# Nanobody design against the chaperone NapD

The starting design is a nanobody (VHH) that lays its CDR3 loop across the β-strands of NapD, a chaperone from Betaproteobacteria. All structures and binding effects described here are computed, not measured.

Target sequence: MKIVSLVLKYLPEHTRDVQLGVEAVPGASVAHDQGDGRMLVLIEDGEGYAVSDSIIQVHHVPHVMSVTLAYEYCDDALEPEEA

Starting nanobody: EVQLVESGGGLVQPGGSLRLSCAASGRTISTLAMAWYRQAPGKGRELVAGITTSGSTIYADSVKGRFTISRDNAKNTLYLQMNSLRPEDTAVYYCAATDWNLPPEYLAMPGIFDYWGQGTLVTVSS

Predicted starting complex, target first:
């Protein structure tokens, strides 16, 4: 199981566009947005997509100026087949 | 601009107590979410305790019932009261702050914090 949290930065006037772009990325959700040009995005494991691909898609959301890793949890070390 | 300066670290025997202080300047701590993090040798930083702008708190499971986070707005200072100390509490303790108004569980994400102190060493050894 993998969970990734990202801090996105963008100009505040683009907040709605960034929210819509994030919500279109598989496994991604807006965890918190204060309207001040910062957004916390969570990406969780799920079916039909790879978390790594979803992270890339978040980087490509229009108007996003930077993406920084806030937190990462990965339990692959406990899965002998895929770990 | 926010500046954070920790103090109160030192050497203490197992079972002992210490009180850490984090003096803030540049902004009133009532407008900040703040946290104590610690880093043991060879390990990453981990949340110890956090307090939101509204005063809600969160604690790491390993310190619940032993540590208490608090703040004194008049002194612009964050505190960590550490009781029943154990050798595994040995670490450099860091004060962290953000002006982001987040639910307390999000304070476990170190990447949300813009301001960090230089750290104070706590050693628990017999």

Numbering runs sequentially along each chain and follows no antibody scheme. On the binder, Trp100 rests against the target's Val7, His32, Gln34, Arg38, Met39 and Leu40. Binder Leu102 lies on target His32, Tyr106 on Ala31 and Leu40, and Met109 on Leu40 and Tyr71. Binder Asp99 and Asp114 form salt bridges with target Arg38, while Asn101 makes backbone hydrogen bonds to His32 and Gln34, and Gly111 bonds main chain to main chain with Ala70.

Every swap is in the binder's CDR3, and residues cited with numbers of 71 or below belong to NapD. Each mutant is compared with the parent, meaning the best design so far.

(1) W100T/M109S replaces the indole lying between Val7, Arg38 and Leu40, along with the methionine on Leu40 and Tyr71. The mutant ranks worse and is dropped. It cannot be placed reliably on the target. Small hydroxyl-bearing side chains probably leave nonpolar surface uncovered, though the cost cannot be divided between the two swaps.

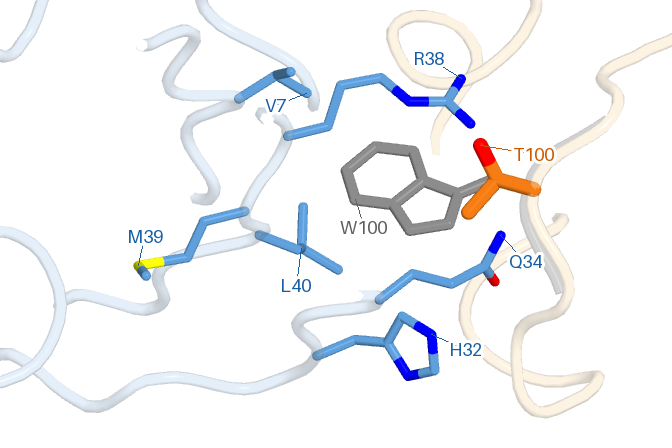
W100T laid onto the parent's pose near Val7, Arg38 and Leu40, with the old side chain gray, the new one orange and target residues blue. Each close-up shows one of several predicted models, with close polar atoms joined by dashes; some don't hold up in repeat predictions, and the text doesn't count them.

(2) L102S/Y106V shrinks the leucine on His32 and the tyrosine on Ala31 and Leu40. The prediction is about level, and the parent stays. Ser102 still meets His32, and Val106 keeps Leu40 but gives up Ala31. The salt bridge from Asp114 to Arg38 also disappears. Neither large side chain seems essential here.

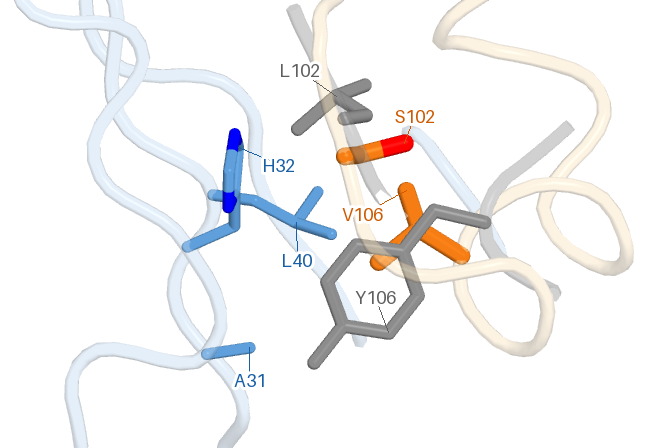
Y106V and L102S beside target Ala31, His32 and Leu40.

(3) L102G/P110L removes the side chain resting on His32 and exchanges a proline that grazes Ala70. The calculation disfavors the pair, so it is not kept. No dependable binding geometry emerges. Gaining a glycine and losing a proline both free the backbone, which may leave the loop less able to hold its bound shape.

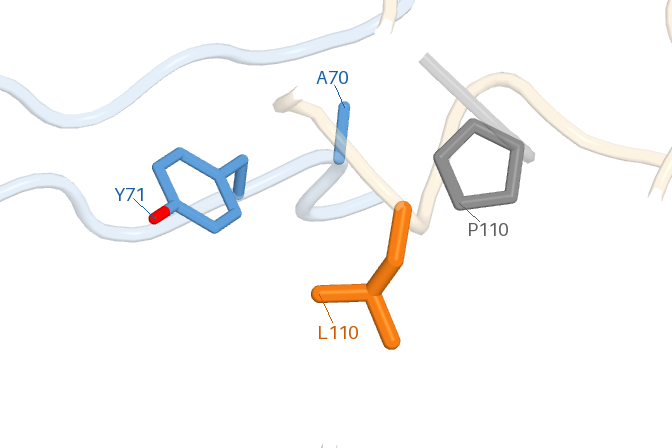
P110L near target Ala70 and Tyr71.

(4) D99I/I112V takes away an acid paired with Arg38 and trims an isoleucine that brushes Val7 and Leu40. The ranking hardly moves, and the parent is retained. Ile99 only skims Arg38, while Val112 lightly touches Val7, Arg38 and Ala70. The Asp99 salt bridge may be dispensable, or the valine may offset its loss.

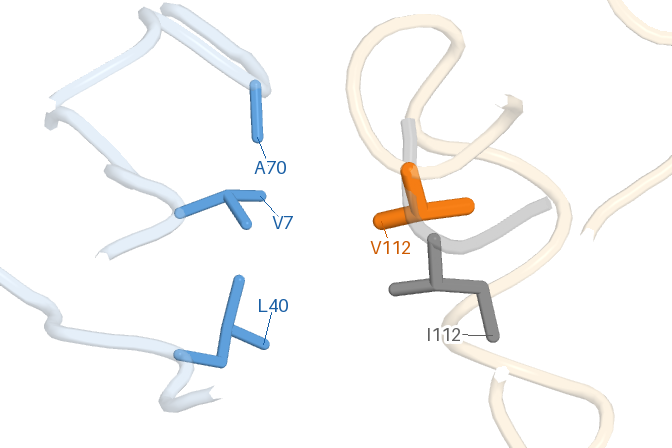
I112V among target Val7, Leu40 and Ala70.

(5) P103G/I112E alters two light contacts, the proline's with His32 and the isoleucine's with Val7 and Leu40. This mutant comes out behind and is set aside. Its position on NapD is uncertain. A carboxylate beside nonpolar residues would shed water without an obvious partner, and the glycine may also loosen the loop.

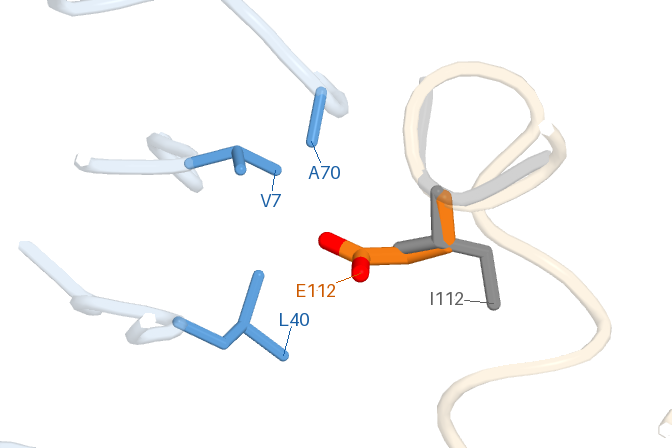
I112E laid onto the parent's pose, with target Val7, Leu40 and Ala70.

(6) P104V/A108S changes a proline with no lasting target contact and an alanine at the edge of Tyr71. The mutant ranks better and becomes the parent. Val104 remains clear of the target and Ser108 just reaches Tyr71, so these contacts do not explain the gain. In this parent's model, Met109 lies against Ser5, Leu40, Ala70 and Tyr71, and Tyr106 against Leu40.

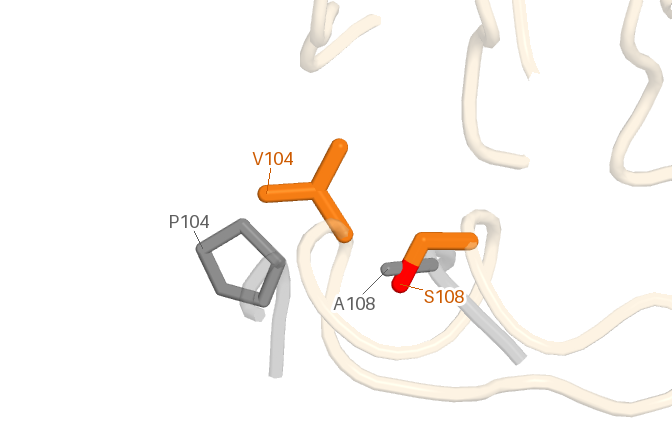
A108S and P104V, with no target residue close enough to be drawn.

(7) D99E/L102N lengthens the acid bridging to Arg38 and puts an amide in place of the leucine on His32. The pair is predicted to destabilize the complex greatly and is discarded. The model settles on no clear arrangement. Glutamate keeps the charge, so its extra reach may be the difficulty, but Asn102 could also contribute.

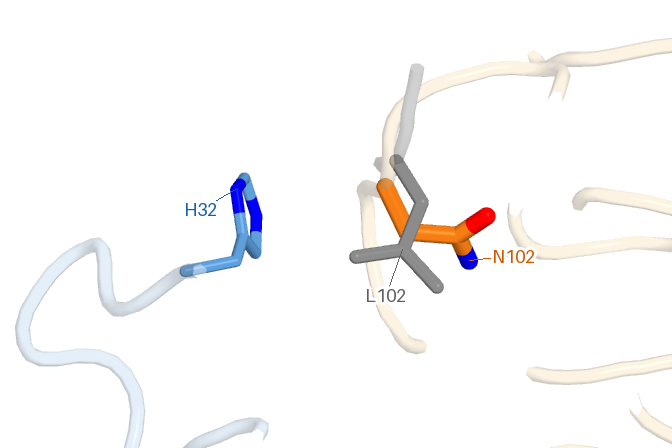
L102N next to target His32.

(8) D99E/Y106W combines the same lengthening of Arg38's partner with a larger ring where Tyr106 meets Leu40. It falls far behind the parent, which stands. There is no trustworthy pose to inspect, although the indole might crowd the site. Both Glu99 mutants fare badly whereas Ile99 is tolerated, casting suspicion on glutamate itself without isolating it.

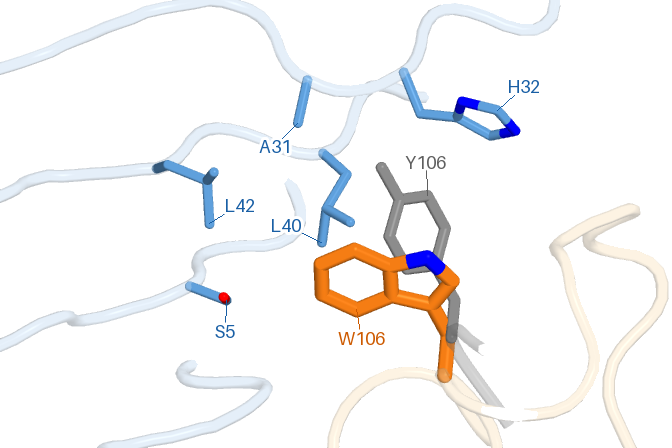
Y106W with target Ala31, His32, Leu40 and Leu42.

(9) P103D/M109F swaps the proline that skims His32 and the methionine covering Ser5, Leu40, Ala70 and Tyr71. The calculation strongly favors this mutant, and both swaps are carried forward. Asp103 makes no persistent contact, while Phe109 keeps the methionine's partners and adds Leu42. A flat, rigid ring plausibly fills this largely nonpolar patch better than a flexible chain, though Asp103 may help indirectly.

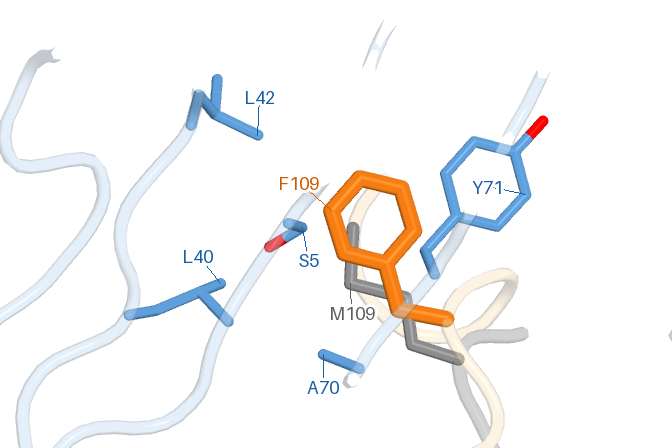
M109F against target Ser5, Leu40, Leu42, Ala70 and Tyr71.

(10) T98A/F109N shortens a threonine at the fringe of Arg38 and replaces the ring on Leu40, Leu42 and Tyr71 with an amide. It ranks far worse, leaving the parent in place. The binder cannot be positioned with confidence. Asparagine is smaller and needs hydrogen-bond partners, which probably makes it a poor match for the leucines.

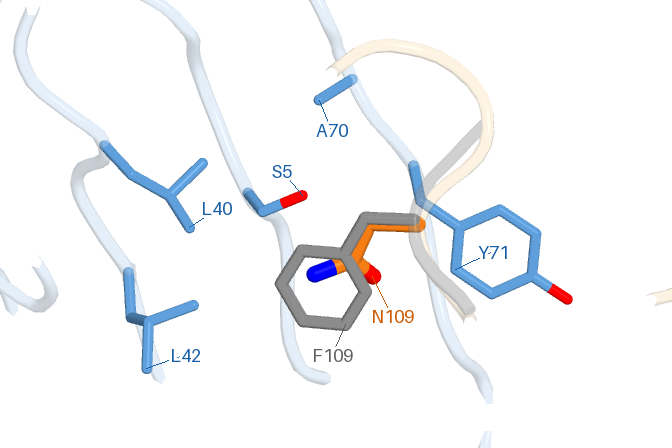
F109N at the target patch around Leu40, Leu42 and Tyr71.

(11) S108A/F109M restores the starting residues where serine grazes Tyr71 and phenylalanine spans the patch from Ser5 to Leu42 and Tyr71. The reversion is heavily disfavored and is not adopted. Ala108 touches Tyr71 just as lightly, and Met109 holds Ser5, Leu40, Ala70 and Tyr71 but loses Leu42. Because Asp103 is still present, the result supports the ring as the likely source of the gain in mutant 9.

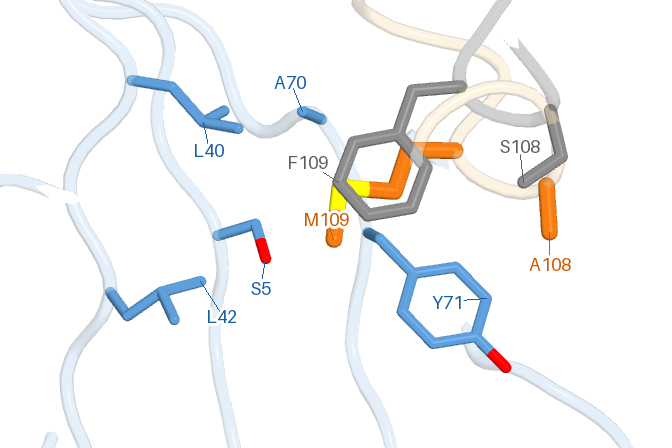
F109M and S108A with target Ser5, Leu40, Leu42, Ala70 and Tyr71.

(12) S108P/F109M puts proline in place of the serine beside Tyr71 and again exchanges the ring on the leucine patch for methionine. The prediction puts it far below the parent, and it is dropped. Pro108 remains in faint contact with Tyr71, while Met109 now rests only on Ser5 and Tyr71. Losing its hold on Leu40, Leu42 and Ala70 is the likely cost, perhaps because proline also redirects the loop.

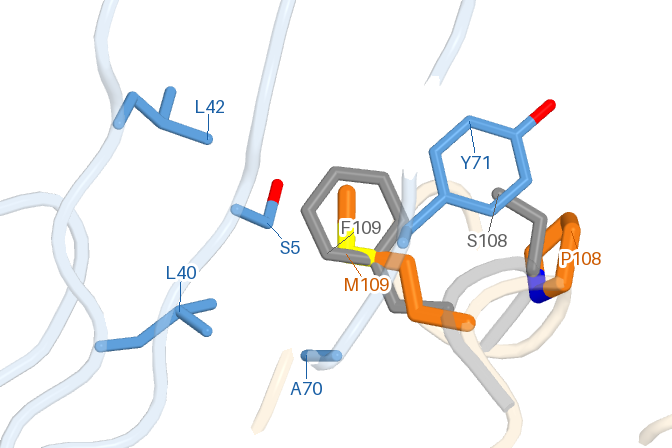
F109M and S108P near target Ser5, Leu40, Leu42, Ala70 and Tyr71.

(13) Y106A/G111F cuts back the tyrosine on Ala31 and Leu40 and adds a ring to the glycine whose backbone bonds with Ala70. A large destabilization is predicted, so the parent is kept. No reliable complex is obtained. Glycine probably allows the two backbones a close approach that phenylalanine would block, though the loss of tyrosine packing may add to the penalty.

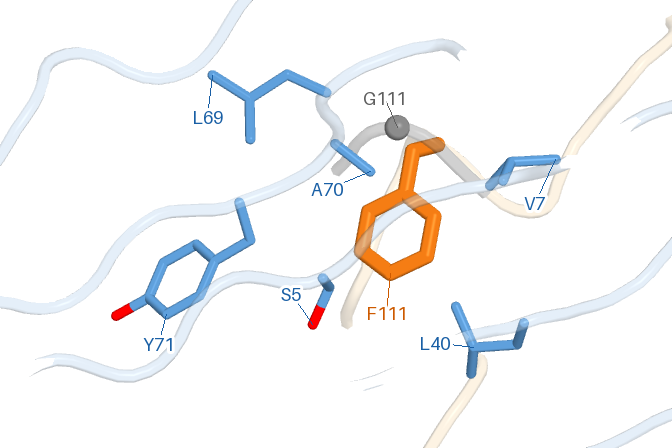
G111F among target Val7, Leu40, Leu69, Ala70 and Tyr71.

(14) S108L/I112L places leucine where serine brushes Tyr71 and where isoleucine lightly meets Leu40 and Ala70. The mutant ranks worse and goes no further. Leu108 still only grazes Tyr71, but Leu112 sits more fully against Leu40 and Ala70, and Asp99 gains a backbone hydrogen bond to Gln34. The contacts do not account for the decline, a reminder that added contact need not improve a design.

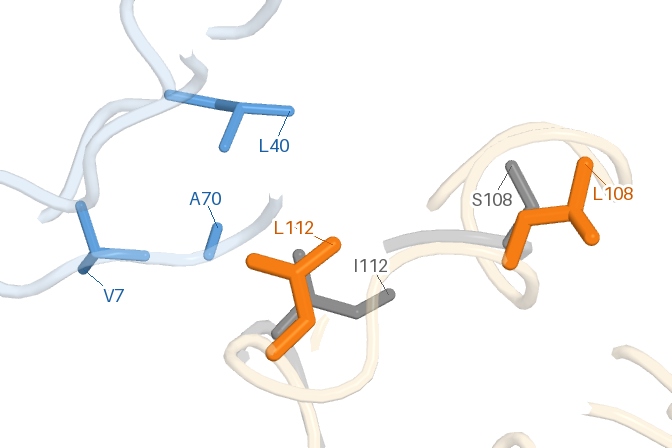
I112L and S108L with target Val7, Leu40 and Ala70.

(15) N101S/D114P changes the asparagine that has a backbone hydrogen bond to Gln34 and an aspartate paired with Arg38. It comes out behind in the prediction, and the parent remains. Ser101 makes its backbone bond to His32 instead, and Pro114 has no sustained target contact. The missing salt bridge may matter, but mutant 2 loses it without a net penalty, so proline's backbone restriction or the serine could be responsible.

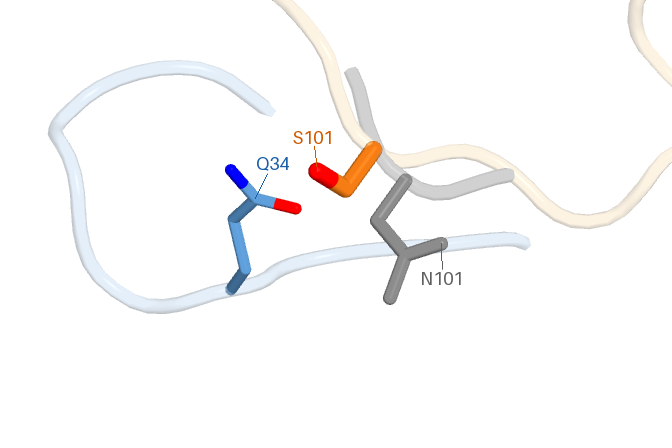
N101S beside target Gln34.

(16) T98E/F109L introduces an acid at the threonine bordering Arg38 and a leucine at the ring covering Leu40, Leu42 and Tyr71. The calculation strongly disfavors the combination, which is rejected. Its binding mode is unresolved. Together with the methionine mutants, this suggests that position 109 needs the size or flatness of a ring as well as nonpolar character, although Glu98 may carry its own cost.

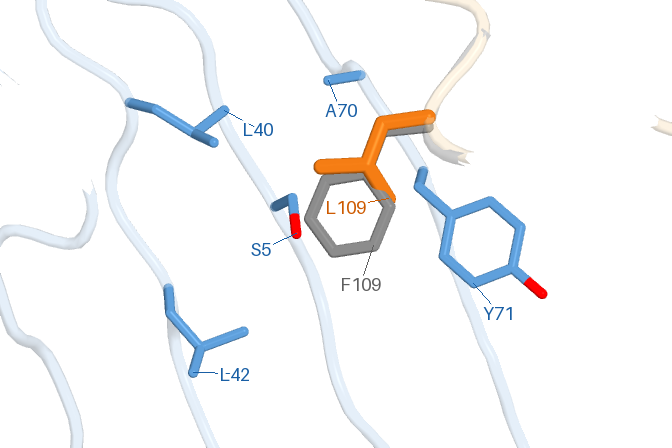
F109L facing target Ser5, Leu40, Leu42, Ala70 and Tyr71.

(17) W100M/S108P exchanges the indole lying on Val7, Arg38, Met39 and Leu40, together with the serine near Tyr71. It ranks far below the parent and is not retained. Met100 rests only on Arg38, Pro108 skims Tyr71, and Asp99 picks up a backbone hydrogen bond to Gln34. A slender thioether apparently cannot cover the surface that the broad indole does, though the proline may share the blame.

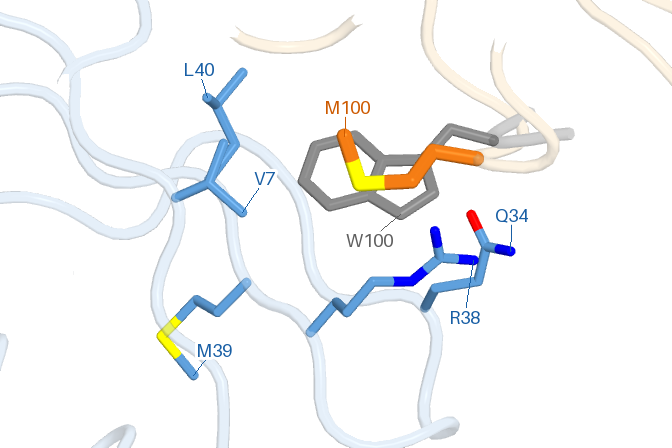
W100M with target Val7, Gln34, Arg38, Met39 and Leu40.

(18) E105I/I112V replaces a glutamate that has no regular contact with NapD and shortens the isoleucine grazing Leu40 and Ala70. The mutant comes out ahead and takes over as parent. Ile105 likewise stays off the target, while Val112 settles against Leu40. The smaller branched side chain may seat more easily, but I112V gives no net gain alongside D99I in mutant 4, so the credit cannot go to valine alone.

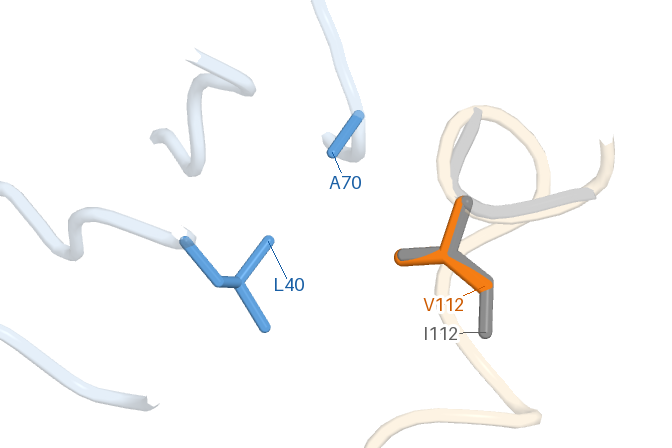
I112V next to target Leu40 and Ala70.

The best design overall is mutant 18, which carries P103D/P104V/E105I/A108S/M109F/I112V relative to the start. It ranks far better than the starting nanobody, and its interface is predicted with confidence.

Final nanobody: EVQLVESGGGLVQPGGSLRLSCAASGRTISTLAMAWYRQAPGKGRELVAGITTSGSTIYADSVKGRFTISRDNAKNTLYLQMNSLRPEDTAVYYCAATDWNLDVIYLSFPGVFDYWGQGTLVTVSS

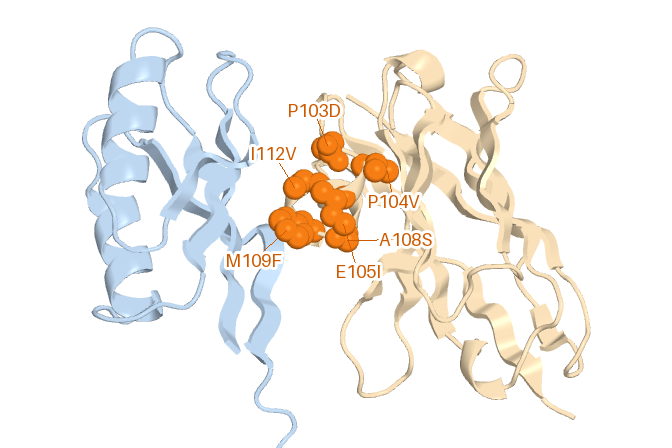
The whole final complex, with NapD pale blue, the binder pale orange and the side chains that differ from the start as orange spheres.

The predictions favor a binder that covers NapD's nonpolar strand surface around Leu40 with two aromatic anchors. Binder position 100 suits a broad tryptophan reaching Val7, His32, Gln34, Arg38, Met39 and Leu40. Position 109 suits a phenylalanine spanning Ser5, Leu40, Leu42, Ala70 and Tyr71. Alongside them, the favored design has a compact valine at 112 against Leu40, a glycine at 111 bonding to the Ala70 backbone, and an asparagine at 101 with a backbone bond to His32.

The surrounding contacts appear more forgiving. Asp99 and Asp114 pair with Arg38, yet each bridge is lost in one mutant that ranks level. Leu102 on His32 and Tyr106 on Ala31 and Leu40 tolerate a joint change to serine and valine. Asp103, Val104, Ile105 and Ser108 arrive in favored mutants but make little or no contact, so their roles remain unexplained.

The calculations argue against smaller or polar residues at either anchor, bulk at 111, glutamate at 99 or 112, leucine at 112, new glycines at 102 or 103, and proline at 108 or 114. Each of these warnings rests on paired swaps, and the best supported is against giving up the ring at 109.